The target was a DUF3887 domain-containing protein from Flavobacterium kingsejongi, possibly just one domain of it: MLTINHLLEMKKLFILSFVLLSTLCYSQAEETGKAFITTLFGKKDMAKSITYLDATISSELTKENLGEIIQQIEGQLGKFKSIISVKKEGSVFYYYSDFEKAKIDIQLSFTEANKINGFYFVPHEEK

The starting binder was a minibinder of 64 residues: SIYYFFFIFKSKDGKLIREYLTIEDFDDPELEKLVKELREEPKNNQDPDKMLELIQKIKERLNQ

Computed backbone of the complex, before any changes:
């Protein structure tokens, strides 16, 4: 039979485990976003890029459509060069990225399964 | 400065929305407010109807 002190210790271990699990999920989302951006703009691998997207977006997005979108983006911003820095705000990550004609944030939002369900290009905000 | 906005999301109707905005230097506080709201919407909620509403208001103010 567990004493009150054992129940408190079990709660502390559960809370610690939850915090650790949340941290691992957070790191996984950030790395997923980096992989998506570099696969999409760096390697131009549309098929692999789609694998990072949640089904709510990817079910209606062909490789050809994604390619057209990227051509339009690079037509306006120039060629992608690199990710300068990353900032997390809530459930959203901002990838401050260097393009030939502009430095801009690529804003990605994630599902709880660490799939991308929002993909936005927005002006960079200074902290 | 030129601001570029590309939006890819699914509407409430289930359609894939692709929206593109280019905003050059502006001296318009209401437009700046709308742009900030658009940037903030995904942080709090992923409401496609709100996203479309903000995009439409910005387009109307840009006379597009």
């Amino acid at each position: 039979m567990l004493t009150i002190n054992h129940l408190l210790e079990m709660k502390k271990l559960f809370i610690l485990s939850f915090v650790l699990l949340s941290t691992l999920c957070y790191s996984q989302a950030e790395e997923t976003g980096k992989a998506f951006i570099t696969t999409l703009f760096g390697k131009k691998d549309m098929a692999k890029s789609i694998t990072y997207l949640d089904a709510t977006i990817s079910s209606e997005l062909t490789k050809e459509n994604l390619g057209e979108i990227i051509q339009q983006i690079e037509g306006q911003l120039g060629k992608f060069k690199s990710i300068i820095s990353v900032k997390k705000e809530g459930s959203v990550f901002y990838y401050y990225s260097d393009f030939e004609k502009a430095k801009i944030d690529i804003q990605l939002s994630f599902t709880e399964a660490n799939k991308i369900n929002g993909f936005y290009f927005v002006p960079h905000e200074e902290k | 400065s030129i601001y570029y906005f590309f939006f890819i999301f699914k509407s409430k109707d289930g359609k894939l929305i692709r929206e593109y905005l280019t905003i050059e230097d502006f001296d318009d506080p209401e437009l700046e407010k709308l742009v900030k709201e658009l940037r903030e919407e995904p942080k709090n909620n992923q409401d496609p109807d709100k996203m479309l509403e903000l995009i439409q208001k910005i387009k109307e103010r840009l006379n597009q």

Let's get to know the site. On one side, the target's helices offered Thr56, Ile57, Glu60, Ile69, Gln72, Ile73 and Gln76. On the other, its strands offered Glu89, Val92 and the stretch from Asn117 to Val122, followed by Pro123 in a loop.

Every structure and outcome here was computed, and none was measured in an experiment. Each variant was compared with the parent sequence, meaning the best design up to that point. Changes always refer to the binder. The first parent was the starting design, which could not be placed on the target with confidence.

## Variant 1: both strands and a helix

Lys10Gln/Arg18Gln/Pro42Trp came out behind in the prediction. It removed a positive charge from each of the binder's first two strands and put a bulky ring into its first helix. Neither parent nor variant had a reliable binding pose, so contacts could not explain the result. The changes were dropped.

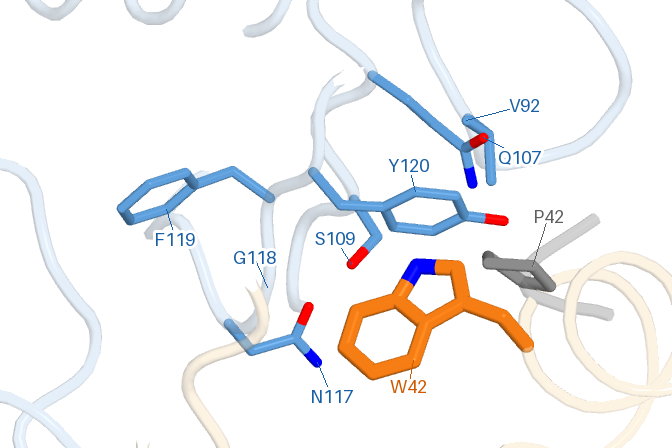
Pro42Trp near target Val92, Gln107 and Tyr120, with the old side chain in gray, the new one in orange and target residues in blue. Each close-up shows one of several predicted models, with close polar atoms joined by dashes; the text counts only contacts that most of the models share.

## Variant 2: three aromatic positions

With Phe5His/Phe6Met/Tyr20Glu, predicted affinity fell. The first strand gave up two phenylalanines, and the second traded a ring for an acid. Shedding hydrophobic surface may have hurt, but the placement was still too uncertain to say, and the starting design stayed.

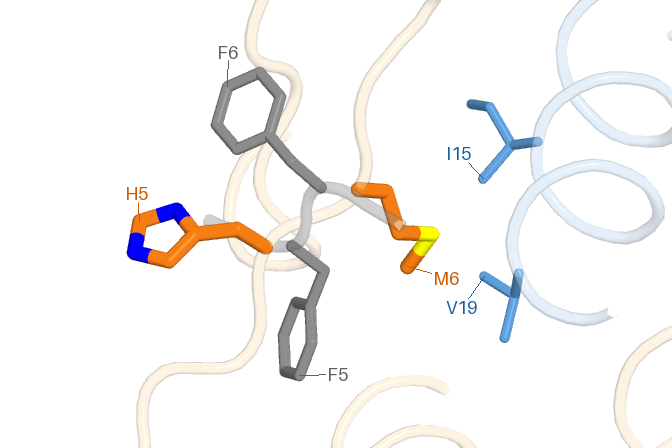
Phe6Met and Phe5His with target Ile15 and Val19, the old binder laid onto the new pose.

## Variant 3: positions 3, 9 and 39

Tyr3Met/Phe9Ser/Arg39Leu finished behind the parent sequence in the prediction. Two rings left the first strand, while a charged residue in the first helix became hydrophobic. With no dependable pose, these effects could not be separated, and nothing was kept.

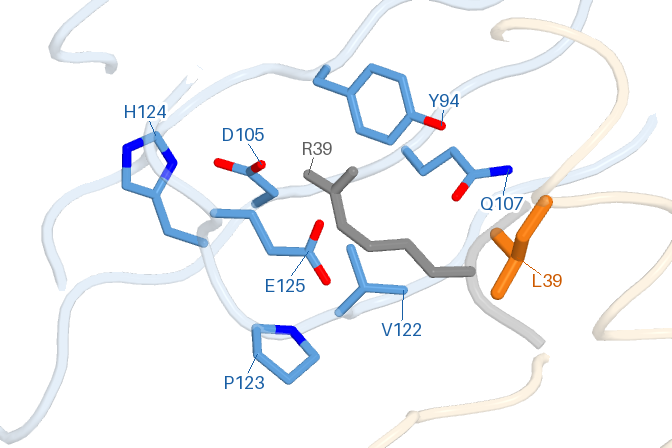
Arg39Leu near target Tyr94, Gln107, Val122 and Pro123.

## Variant 4: positions 3, 7 and 39

Predicted affinity fell for Tyr3Asp/Phe7Thr/Arg39Ala, and it was set aside. Small polar side chains replaced two rings in the first strand, and the helix arginine shrank to alanine. Again there was no trustworthy interface to inspect. Notice, though, that three successive variants had stripped aromatics from this strand without benefit.

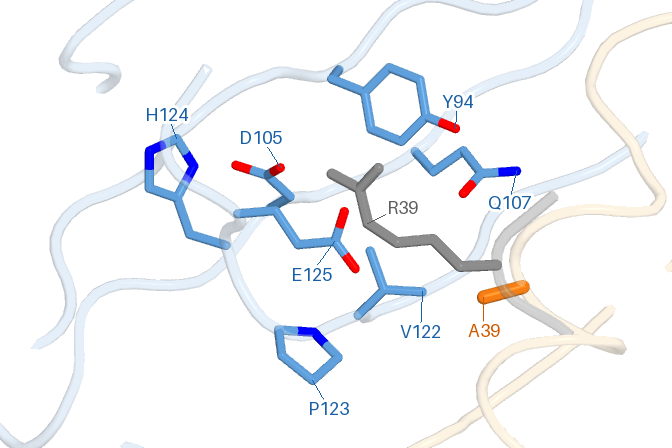
Arg39Ala near target Tyr94, Gln107, Val122 and Pro123.

## Variant 5: positions 4, 5 and 39

Tyr4Phe/Phe5Tyr/Arg39Leu came out ahead in the prediction and became the parent sequence. Now we had a credible pose. In the binder's first strand, Phe4 lay against target Ile73, Gln76 and Leu77, and Tyr5 covered target Val122 and Pro123. From the first helix, Leu39 also reached Val122.

These largely nonpolar partners plausibly suited a ring without a hydroxyl at position 4 and a leucine in place of a charge at 39. No single change can take the credit, and Arg39Leu had not been enough in variant 3.

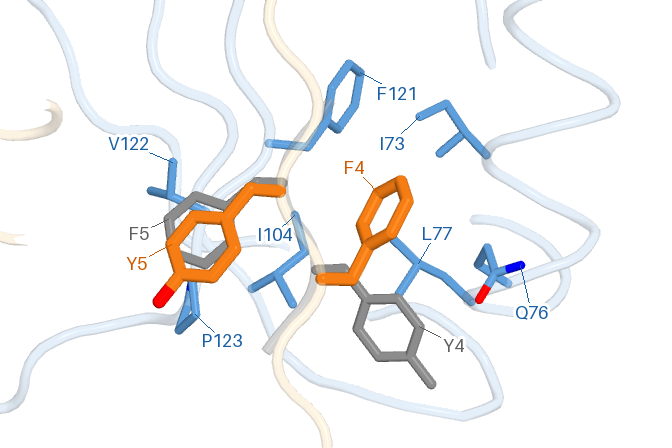
Tyr4Phe and Phe5Tyr with target Ile73, Gln76, Leu77, Val122 and Pro123.

## Variant 6: the second strand and a loop

Leu16Val/Arg18Glu/Gln46Asn sent predicted affinity sharply down and was discarded. In the parent's second strand, Leu16 had touched target Ile57, Glu60 and Leu61, and Arg18 had rested on Ile69. The binder's loop residue Gln46 had hydrogen-bonded to target Ser91. The variant had no convincing pose, perhaps because shortening all three side chains at once was more than this parent could absorb.

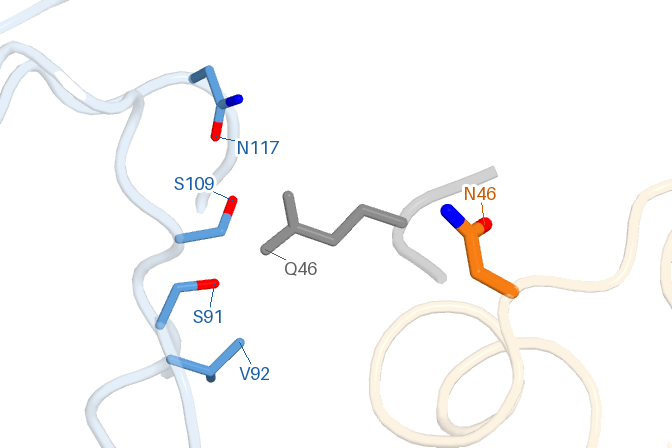
Gln46Asn near target Ser91, Val92, Ser109 and Asn117, the variant laid onto the earlier design's pose.

## Variant 7: position 6

Phe6Leu left predicted affinity about level, so the parent sequence stayed. In the first strand, Phe6 had contacted target Ile69, Gln72, Ile73 and Phe121. Leucine kept only Ile73 and Phe121, and binder Phe4 lost touch with target Leu77. The backbone hydrogen bond to Phe121 survived, however. That strand pairing and a smaller hydrophobic side chain were apparently enough.

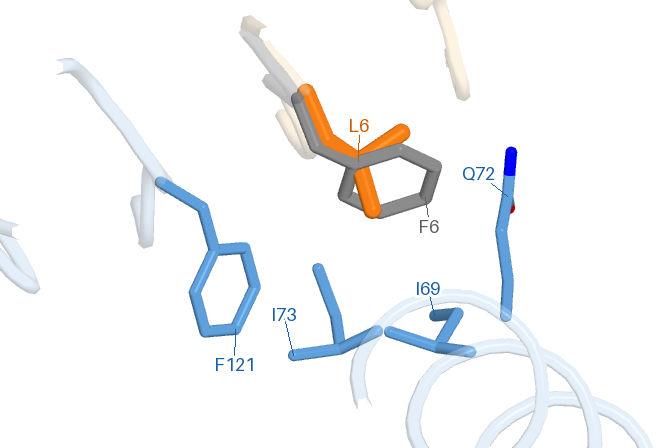
Phe6Leu with target Ile69, Gln72, Ile73 and Phe121.

## Variant 8: position 20

Tyr20Glu came out far behind in the prediction and was not kept. From the second strand, Tyr20 had both leaned on target Gln76 and hydrogen-bonded to it. With glutamate, the binder could no longer be placed reliably. This particular parent seems to have depended on the tyrosine's contact with the target helix.

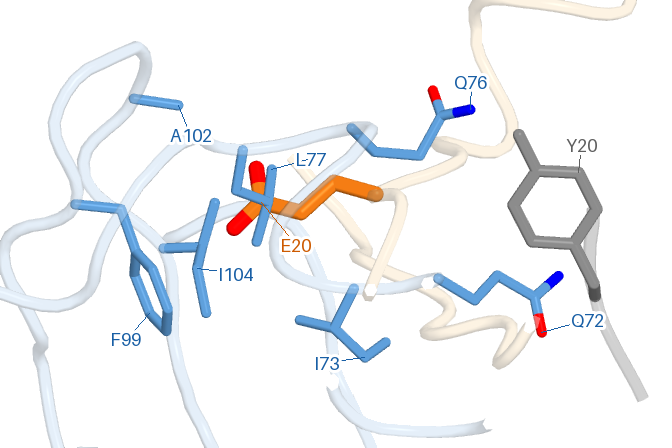
Tyr20Glu near target Gln72, Ile73, Gln76 and Leu77, the variant laid onto the earlier design's pose.

## Variant 9: positions 6, 10 and 18

Predicted affinity rose with Phe6Leu/Lys10Pro/Arg18Glu, and all three changes went forward. In the first strand, Lys10 had touched target Thr56, whereas proline's compact, nonpolar ring met both Thr56 and Ile57. Leu6 behaved as in variant 7, and Glu18 rested on target Ile69 as the arginine had.

Elsewhere, binder Gln46 gained hydrogen bonds to target Ser109 and the backbone of Asn117. Binder Phe4 lost target Leu77, and binder Lys43 came near the like charge of target Lys127. Since Phe6Leu alone had been neutral, proline's added packing was a plausible contributor, though this variant did not isolate it.

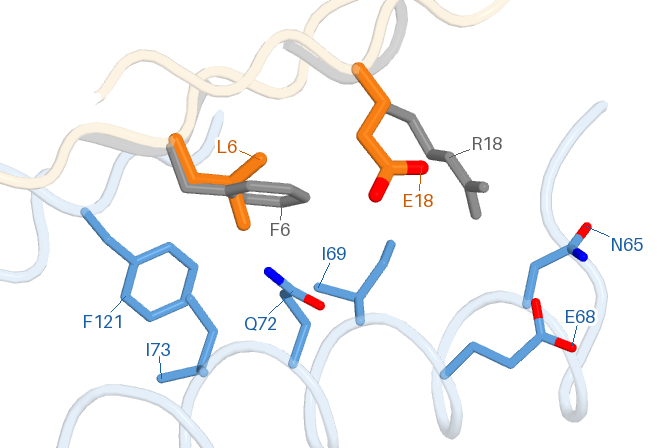
Phe6Leu and Arg18Glu with target Ile69, Gln72, Ile73 and Phe121.

## Variant 10: positions 8 to 10

Ile8Leu/Phe9Gln/Pro10Leu brought a large fall in predicted affinity and was rejected. Binder Ile8 had sat against target Ile69 and Phe119, with a backbone hydrogen bond to Phe119. Phe9 had only grazed target Asn117 and Tyr120, while Pro10 had covered Thr56 and Ile57. No reliable pose remained. Leucine is hydrophobic too, so shape may have mattered: isoleucine's branching favors a strand, and proline restrains the backbone. Losing the Phe9 ring could also have contributed.

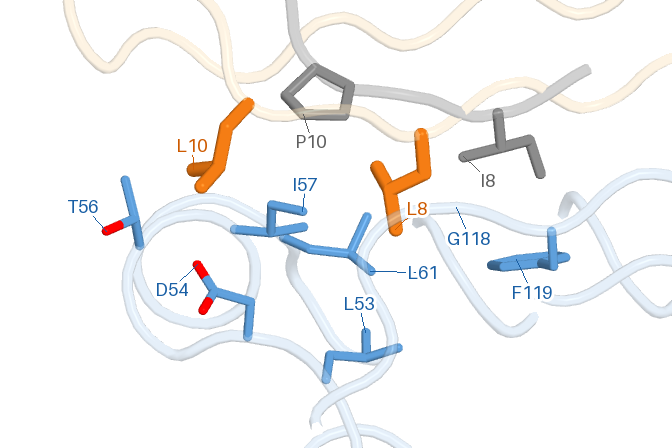
Ile8Leu and Pro10Leu with target Thr56, Ile57, Leu61 and Phe119.

## Variant 11: position 46

Gln46Asn, on its own, came out ahead in the prediction and was adopted. The loop glutamine had hydrogen-bonded to target Ser109, Tyr120 and the backbone of Asn117, and the shorter asparagine merely brushed them.

So why would it help? The answer may lie nearby. Binder Lys43 exchanged target Tyr94 for Val92 and was no longer close to target Lys127, while binder Leu16 gained contact with target Glu60. Relief of the repulsion between lysines may have outweighed the lost hydrogen bonds.

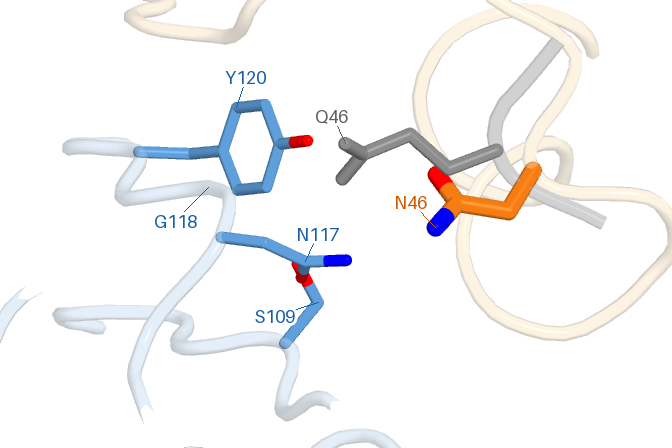
Gln46Asn with target Ser109, Asn117, Gly118 and Tyr120.

## Variant 12: positions 16, 22 and 40

Leu16Val/Thr22Ile/Glu40Asp raised predicted affinity and gave the next parent sequence. Val16 kept leucine's contacts with target Ile57 and Glu60 but gave up Leu61, and binder Ile8 gained target Phe121. Position 22, in the second strand, and position 40, in the first helix, had no consistent target contact before or after. Valine and isoleucine both suit strands, so a steadier binder sheet is one possible explanation.

Notice that every change from variant 6 had now been accepted. Their effects evidently depended on the surrounding sequence.

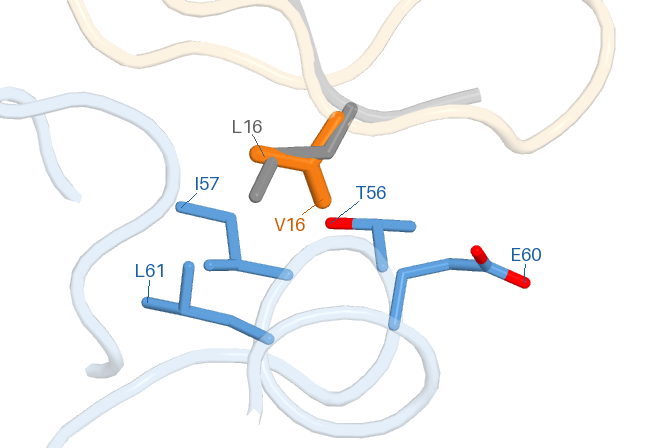
Leu16Val with target Thr56, Ile57, Glu60 and Leu61.

## Variant 13: positions 3, 6 and 8

The prediction put Tyr3Phe/Leu6Glu/Ile8Ser far behind, and the parent sequence stood. Binder Tyr3 had lain on target Pro123. Leu6 had met target Ile73 and Phe121, and Ile8 had met Ile69, Phe119 and Phe121, with both also pairing to the target's backbone. The variant had no dependable pose. Most likely an acid and a small polar residue were poor partners for this hydrophobic patch, although the milder change at position 3 was not tested separately.

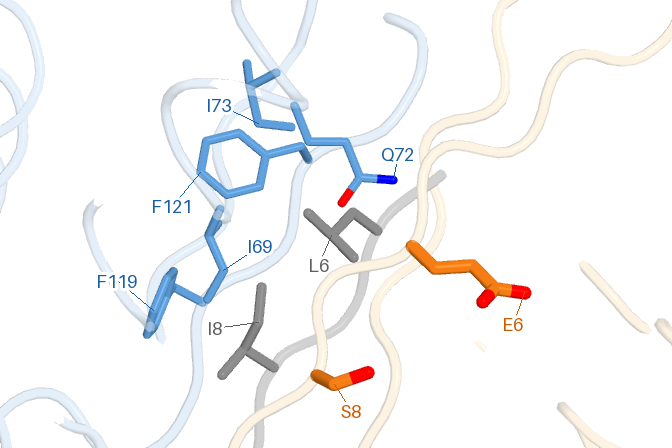
Leu6Glu and Ile8Ser with target Ile69, Ile73, Phe119 and Phe121, the variant laid onto the earlier design's pose.

## Variant 14: position 20

Tyr20Glu was tried on the current parent, and predicted affinity rose. By now Tyr20 only skimmed target Gln72, whereas glutamate formed a hydrogen bond with it, a natural match of carboxylate and amide. Binder Leu6 also gained contact with Gln72, while Glu18 stopped resting on target Ile69. The change was kept.

Compare variant 8, where the same change removed a tyrosine engaged with target Gln76. Here the ring apparently had little left to lose.

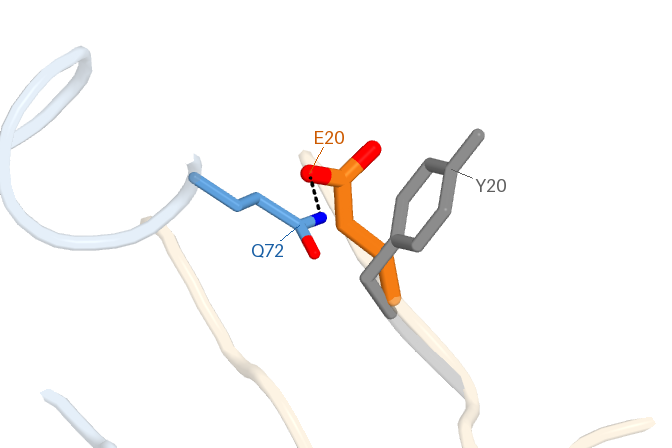
Tyr20Glu with target Gln72.

## Variant 15: position 10

Restoring the original residue with Pro10Lys made predicted affinity fall steeply, so proline stayed. Lysine still touched target Thr56 but lost Ile57. This single change showed that proline mattered in this parent, probably through its nonpolar fit against Ile57 and perhaps by stiffening the backbone.

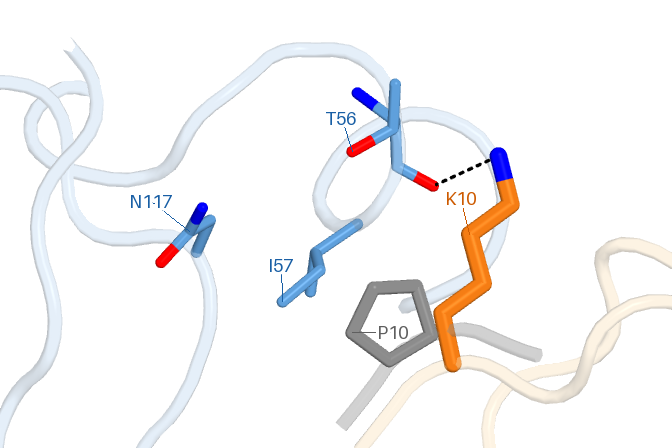
Pro10Lys with target Thr56, Ile57 and Asn117.

## Variant 16: positions 4, 14 and 43

Phe4Leu/Gly14Phe/Lys43Ser landed far behind in the prediction and was abandoned. Binder Phe4 had covered target Ile73 and Gln76, and Gly14, in the second strand, had just grazed Glu60. From the first helix, Lys43 had formed a salt bridge with target Glu89 and lain against Val92. The pose became unreliable. A lost ring, crowding where glycine had been, or a lost charge pair could each have been responsible.

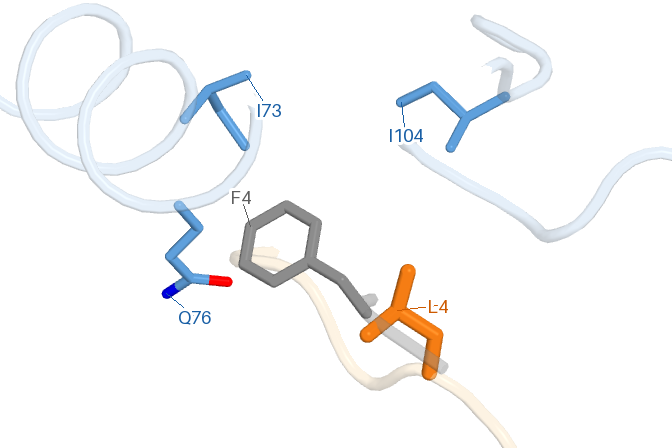
Phe4Leu with target Ile73, Gln76 and Ile104.

## Variant 17: position 18

Glu18Ile made essentially no difference to predicted affinity, and glutamate was retained. It had lightly touched target Ile69 and Gln72, and isoleucine touched Leu61 and Ile69 just as lightly. This second-strand position seemed too peripheral for extra hydrophobicity to pay.

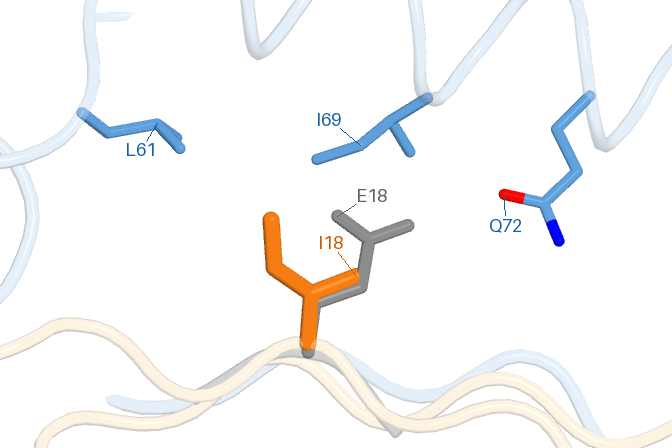
Glu18Ile with target Leu61, Ile69 and Gln72.

## What this target wants

The best design overall was variant 14, which came out far ahead of the start in the prediction and had a confidently modelled interface: SIYFYLFIFPSKDGKVIEEELIIEDFDDPELEKLVKELLDEPKNNNDPDKMLELIQKIKERLNQ

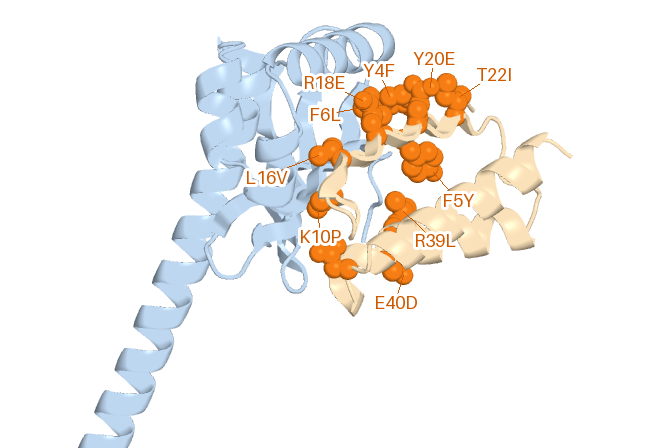
The whole final complex, with the target in pale blue, the binder in pale orange and side chains that differ from the start as orange spheres.

Above all, the predictions favored a hydrophobic first strand, with the backbone of binder positions 6 and 8 paired to target Phe121 and Phe119. On one face, Phe4, Leu6 and Ile8 covered the patch around target Ile69, Ile73, Phe119 and Phe121, and leucine or phenylalanine served at 6. On the other, aromatics at binder positions 3, 5, 7 and 9 lay along target Tyr120, Val122 and Pro123. The binder's helices backed them up, with Leu39 on Val122, and Pro42 and Met51 on Tyr120.

Around that core, the predictions favored proline at binder position 10, against target Thr56 and Ile57, and a modest hydrophobic residue at 16. They preferred asparagine at 46, and glutamate at 20 for target Gln72, but only once tyrosine no longer engaged Gln76. Binder Lys43 supplied a positive charge for target Glu89, while position 18 was tolerant.

The predictions argued against lysine at 10 and, on the evidence of combined changes, against putting polar residues at 6 and 8, stripping rings from the first strand, or disturbing positions 4, 14 and 43 together. At the rim, they favored judging each change by the contacts of the current parent sequence.